Nanobody design against UPF0102 protein VF_2212

Target, UPF0102 protein VF_2212: MEKKQNKRAKGEFYELMAQRYLEQHQLTFIARNFQSKTGELDLIMRDQDSFVFVEVKYRNTSNFGSAQEMVTWQKQRKLQRTALFWLMKNKLSVEHTSFRFDVVAIHAQGKEINWIKNAIVEG

Starting nanobody, numbered sequentially along the chain: EVQLVESGGGLVQPGRSLTLSCAASGSTVSGNDYGWYRQAPGKQRELVAAILSGYTIEADSVKGRFTISRDNAKNSIYLQMNSLRPEDTALYYCARLSLGSGKYLYWGQGTQVTVSS

All structures and binding effects described here were predicted computationally, not measured.

1. The first design carried S53G in CDR2 and came out ahead of the starting nanobody in the prediction. The starting sequence could not be placed reliably on the target, whereas this one settled into a defined pose, with G53 just grazing target R81. So light a contact hardly explains the gain, but glycine may have given the loop the room or flexibility to dock. This design became the template for further mutations.

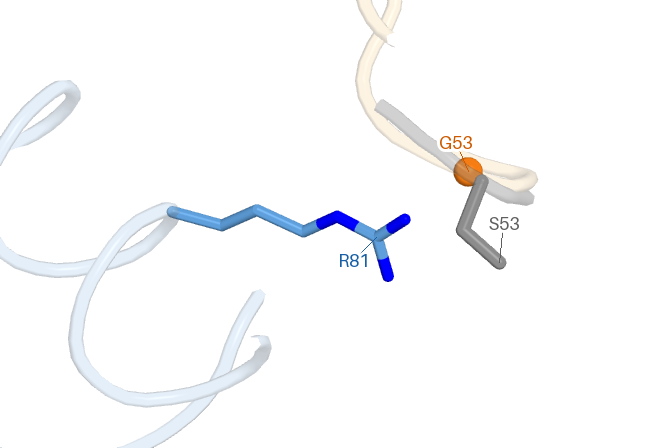
S53G beside target R81, with the old side chain in gray, the new residue in orange and the target in blue. These views use one predicted model apiece and draw its polar contacts as dashes; the text counts only contacts that most of the models share.

2. Combining L52Q and I57Y in CDR2 with S101Y in CDR3 was predicted to impair binding severely. In the template, L52 lay against target R81 and L84, I57 rested on target F85 and M88, and S101 only brushed target V121 and E122. The mutant had no dependable pose. A polar amide and a bulky phenol may have fitted this largely hydrophobic patch poorly, though the three effects could not be separated.

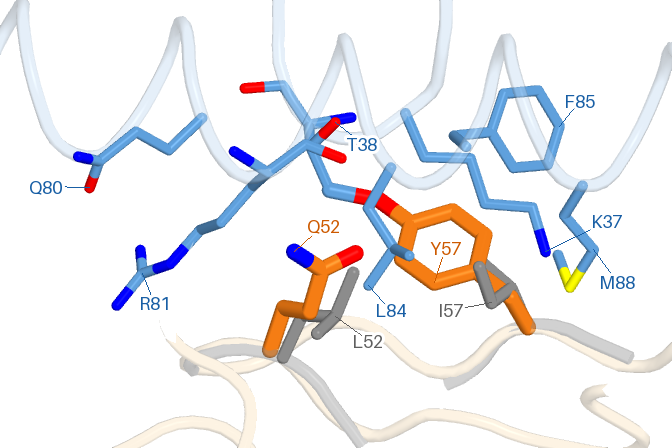
I57Y and L52Q, with target residues including R81, L84, F85 and M88.

3. A design with I57L, S98N and L105Y came out behind in the prediction, and its placement was uncertain. Beforehand, S98 in CDR3 had hydrogen-bonded to target E122, while L105 had no persistent partner. Shifting the branch point at binder position 57 or lengthening the hydrogen-bond donor at 98 could each have spoiled the fit.

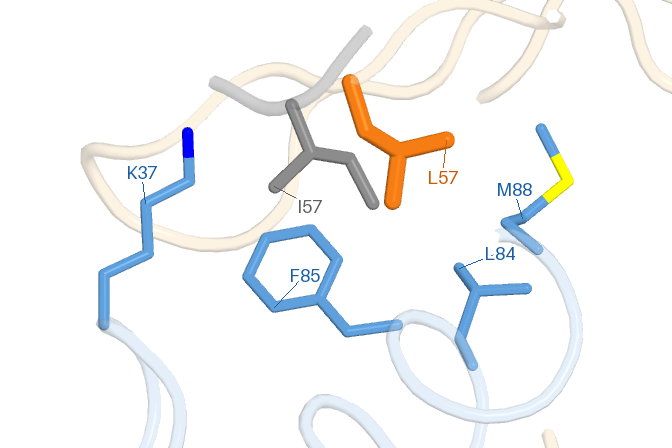
I57L with target K37, L84, F85 and M88.

4. T56A, I57L and L105D together were predicted to be strongly deleterious. T56 in CDR2 had bonded to target K37 through its backbone, which alanine could in principle also do. With no reliable complex to inspect, altered loop shape, poorer packing at position 57 and the new charge at 105 all remained possible causes.

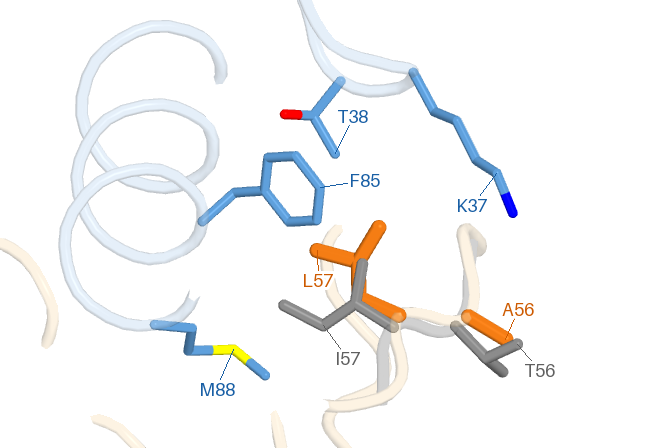
I57L and T56A near target K37, T38, F85 and M88.

5. Y34F in CDR1, joined by I57L and S98N, was expected to hurt binding. Y34 had made no stable contact with the target, so the loss of a defined pose more plausibly arose from the other two mutations, which altered residues touching target F85, M88 and E122.

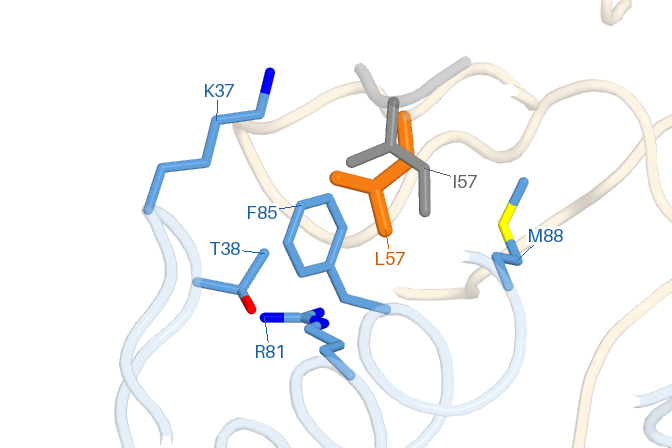
I57L with target K37, T38, R81, F85 and M88.

6. On its own, I57W fell far behind the template in the prediction. Isoleucine had fitted against target F85 and M88, and with tryptophan no convincing pose emerged. The indole was probably too large for that site, however well it matched in hydrophobicity.

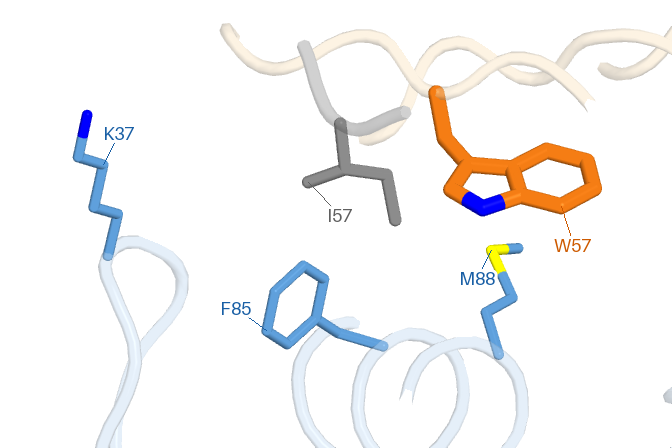
I57W beside target K37, F85 and M88.

7. The single CDR3 mutation L99Y was predicted to impair binding. L99 had nestled against target Q80 and L84 while its backbone bonded to target E122. The mutant could not be docked with confidence, suggesting that a long, rigid ring with a polar tip was hard to accommodate there.

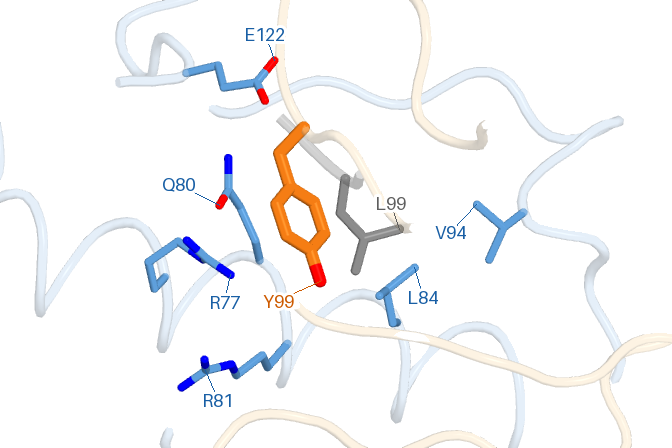
L99Y among target residues including Q80, L84, V94 and E122.

8. I57M alone was predicted to be deleterious. Methionine kept a nonpolar side chain available for target F85 and M88, yet the binding mode became uncertain. A flexible, unbranched chain was apparently a poor substitute for the compact shape of isoleucine.

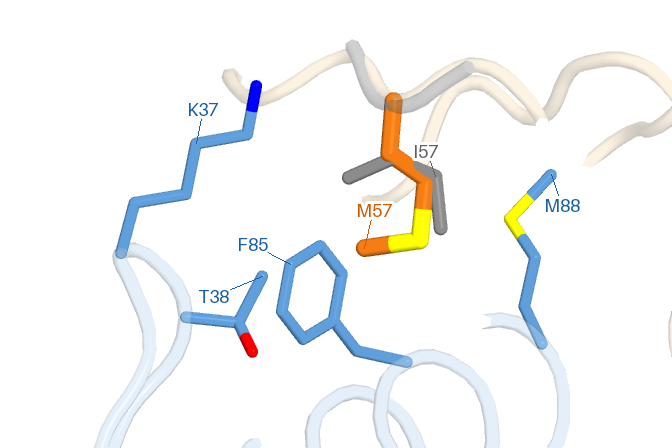
I57M near target K37, T38, F85 and M88.

9. The next design combined T56R, E58M and S98I, which were expected to hurt considerably. In the template, the T56 backbone bonded to target K37, E58 skimmed target M88, and S98 bonded to target E122. Isoleucine has no hydroxyl for that last interaction, and the other two mutations made CDR2 more positive near target lysines. Either change might explain why no clear pose was found.

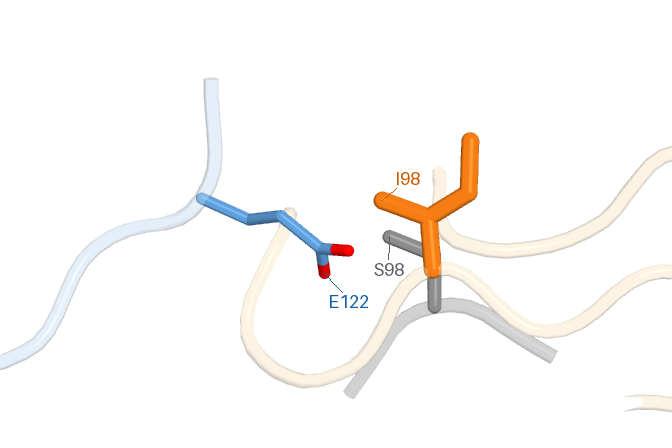
S98I and target E122, with the variant superposed on the template's pose.

10. With I57T as its only mutation, the design came out behind in the prediction and lacked a trustworthy pose. Threonine is β-branched like isoleucine, but smaller and polar. Branching alone therefore seemed insufficient against target F85 and M88. The template still carried only S53G.

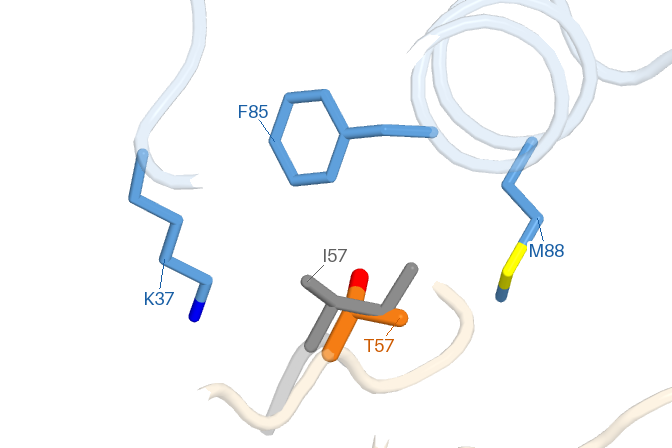
I57T beside target K37, F85 and M88.

11. L97I in CDR3 was predicted to be beneficial. Leucine had scarcely reached target L84, whereas isoleucine packed against it, and the backbone of binder L99 gained a hydrogen bond to target Q80. Moving the branch closer to the main chain may have seated the loop better on the target helix. The template now carried S53G and L97I.

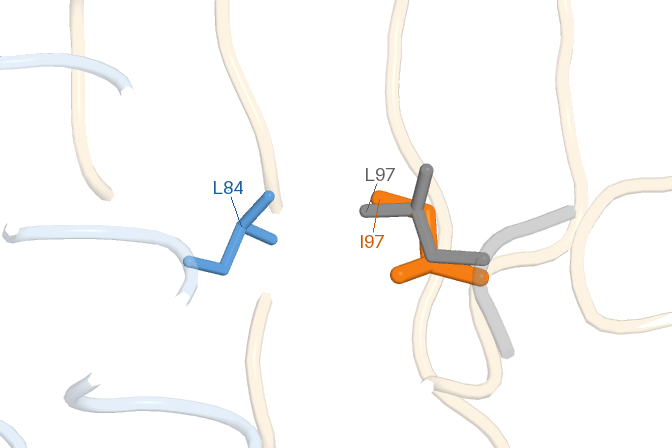
L97I next to target L84.

12. Introducing G53R, E58Y and A59F into CDR2 put the design far behind in the prediction. All three original residues had made only glancing contacts, G53 with target R81 and the others with target M88. The mutant had no well-defined pose. Three large side chains may have crowded the interface, and R53 could also have been repelled by target R81.

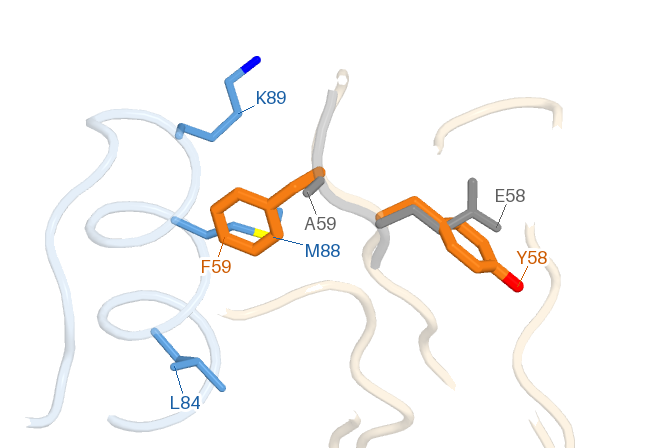
A59F and E58Y, superposed on the template's pose, with target L84, M88 and K89.

13. D33N, Y55D and Y104L, one in each CDR, were together predicted to impair binding. D33 had formed a salt bridge with target R81, but N33 found no lasting partner. Binder D55 paired with that arginine instead, keeping the tyrosine's contact with target T38 but not K37. Position 104 exchanged a faint contact with target E122 for packing against target E95. Binder L99 now touched target R81 but lost its bond to target Q80, and binder I97 came off target L84. That loosening of CDR3 may have outweighed the new contacts, and the template was kept.

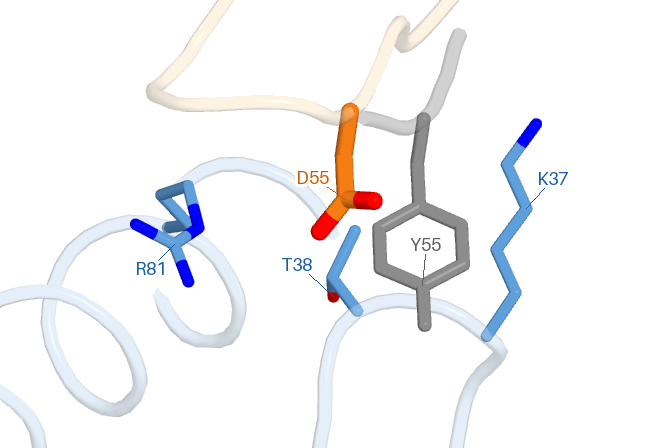
Y55D with target K37, T38 and R81.

14. G31D and D33N in CDR1, together with L99I, were predicted to improve binding. Position 31, previously unengaged, made a backbone hydrogen bond to target R77. N33 gave up the salt bridge to target R81 and lay against target L84. I99 kept the contacts with target Q80 and L84 while trading target V94 for target F99 and F101, good partners for an aliphatic side chain. Elsewhere, binder A50 met target M88, binder L52 reached target F85, and framework D60 formed a salt bridge with target K91. Framework Q44 and L47 left target H96 and L84, respectively. Better hydrophobic packing was a plausible cause, though no single mutation could be credited. All three entered the template.

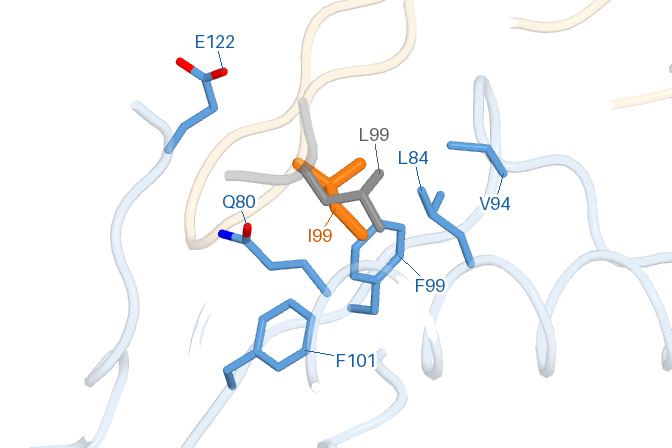
L99I among target Q80, L84, V94, F99, F101 and E122.

15. On this background, Y55D, S101K and Y104L came out ahead in the prediction. Where Y55 had simply leaned on target K37 and T38, D55 hydrogen-bonded to target S36 and T38 and to the backbone of K37 and T38, and also touched target F85. A short carboxylate suits such a loop of hydroxyls and amides. Binder S101 had made a main-chain bond to target I120 and packed against V121, whereas K101 only skirted target E122 and G123. Position 104 moved from target E122 to target V94. Binder S98 lost its bond to target E122, and binder K103 its contacts with target V94. The D55 network may have repaid these losses, although it was not tested alone. All three mutations were carried forward.

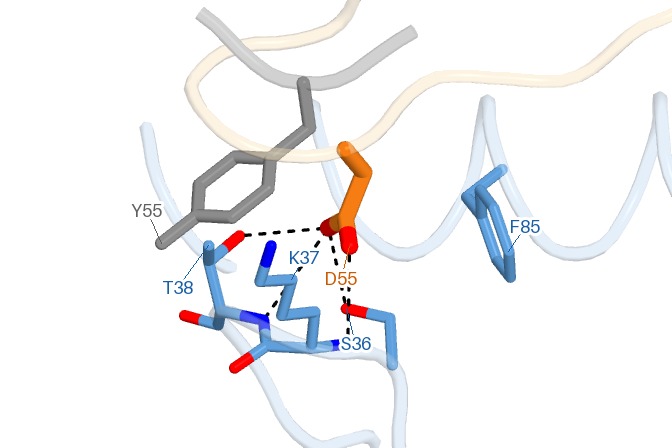
Y55D with target S36, K37, T38 and F85.

16. Y34F by itself was predicted to be essentially neutral. Neither tyrosine nor phenylalanine made sustained contact with the target, so the hydroxyl seemed to matter little in this background. The template retained Y34.

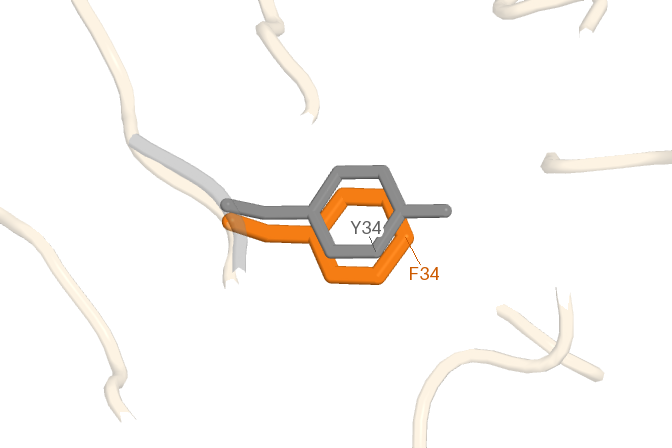
Y34F, with no target residue close enough to be drawn.

The best design overall was design 15, carrying G31D, D33N, S53G, Y55D, L97I, L99I, S101K and Y104L. It came out far ahead of the starting nanobody in the prediction, with an interface modelled at moderate confidence.

Final sequence: EVQLVESGGGLVQPGRSLTLSCAASGSTVSDNNYGWYRQAPGKQRELVAAILGGDTIEADSVKGRFTISRDNAKNSIYLQMNSLRPEDTALYYCARISIGKGKLLYWGQGTQVTVSS

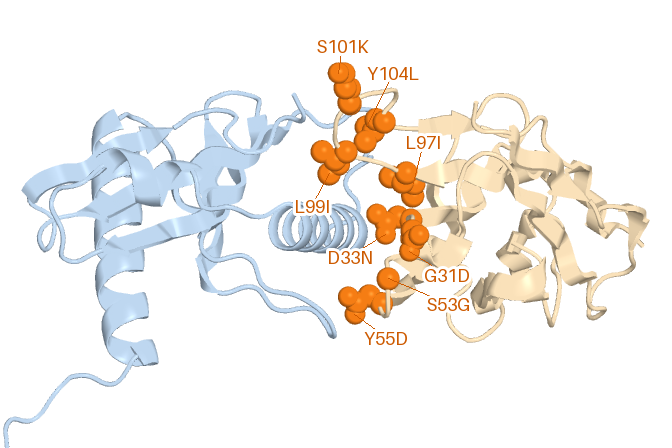
The final complex, with the target in pale blue, the binder in pale orange and the mutated side chains as orange spheres.

The predictions favored a binder that covered the target's helical surface from Q80 to K89 with compact aliphatic side chains. Binder L47, A50, L52 and I57 gathered around target M88, with the last two also on target F85. Binder L52, I97 and I99, joined by N33, covered target L84, and I99 reached target F99 and F101. Single mutations supported glycine at binder position 53, isoleucine over leucine at 97, and isoleucine over tryptophan, methionine or threonine at 57.

Around this core, the favored design placed D55 on the target's S36–T38 loop, D60 against target K91, the D31 backbone at target R77, and L104 and L105 on target V94 and E95. Context mattered, since D33N, Y55D and Y104L were predicted to hurt as a trio yet all appeared in the final design. The predictions argued against replacing I57 or putting tyrosine at 99 and, less directly because the mutations came in groups, against a polar residue at 52 or bulky ones at 53, 58 and 59.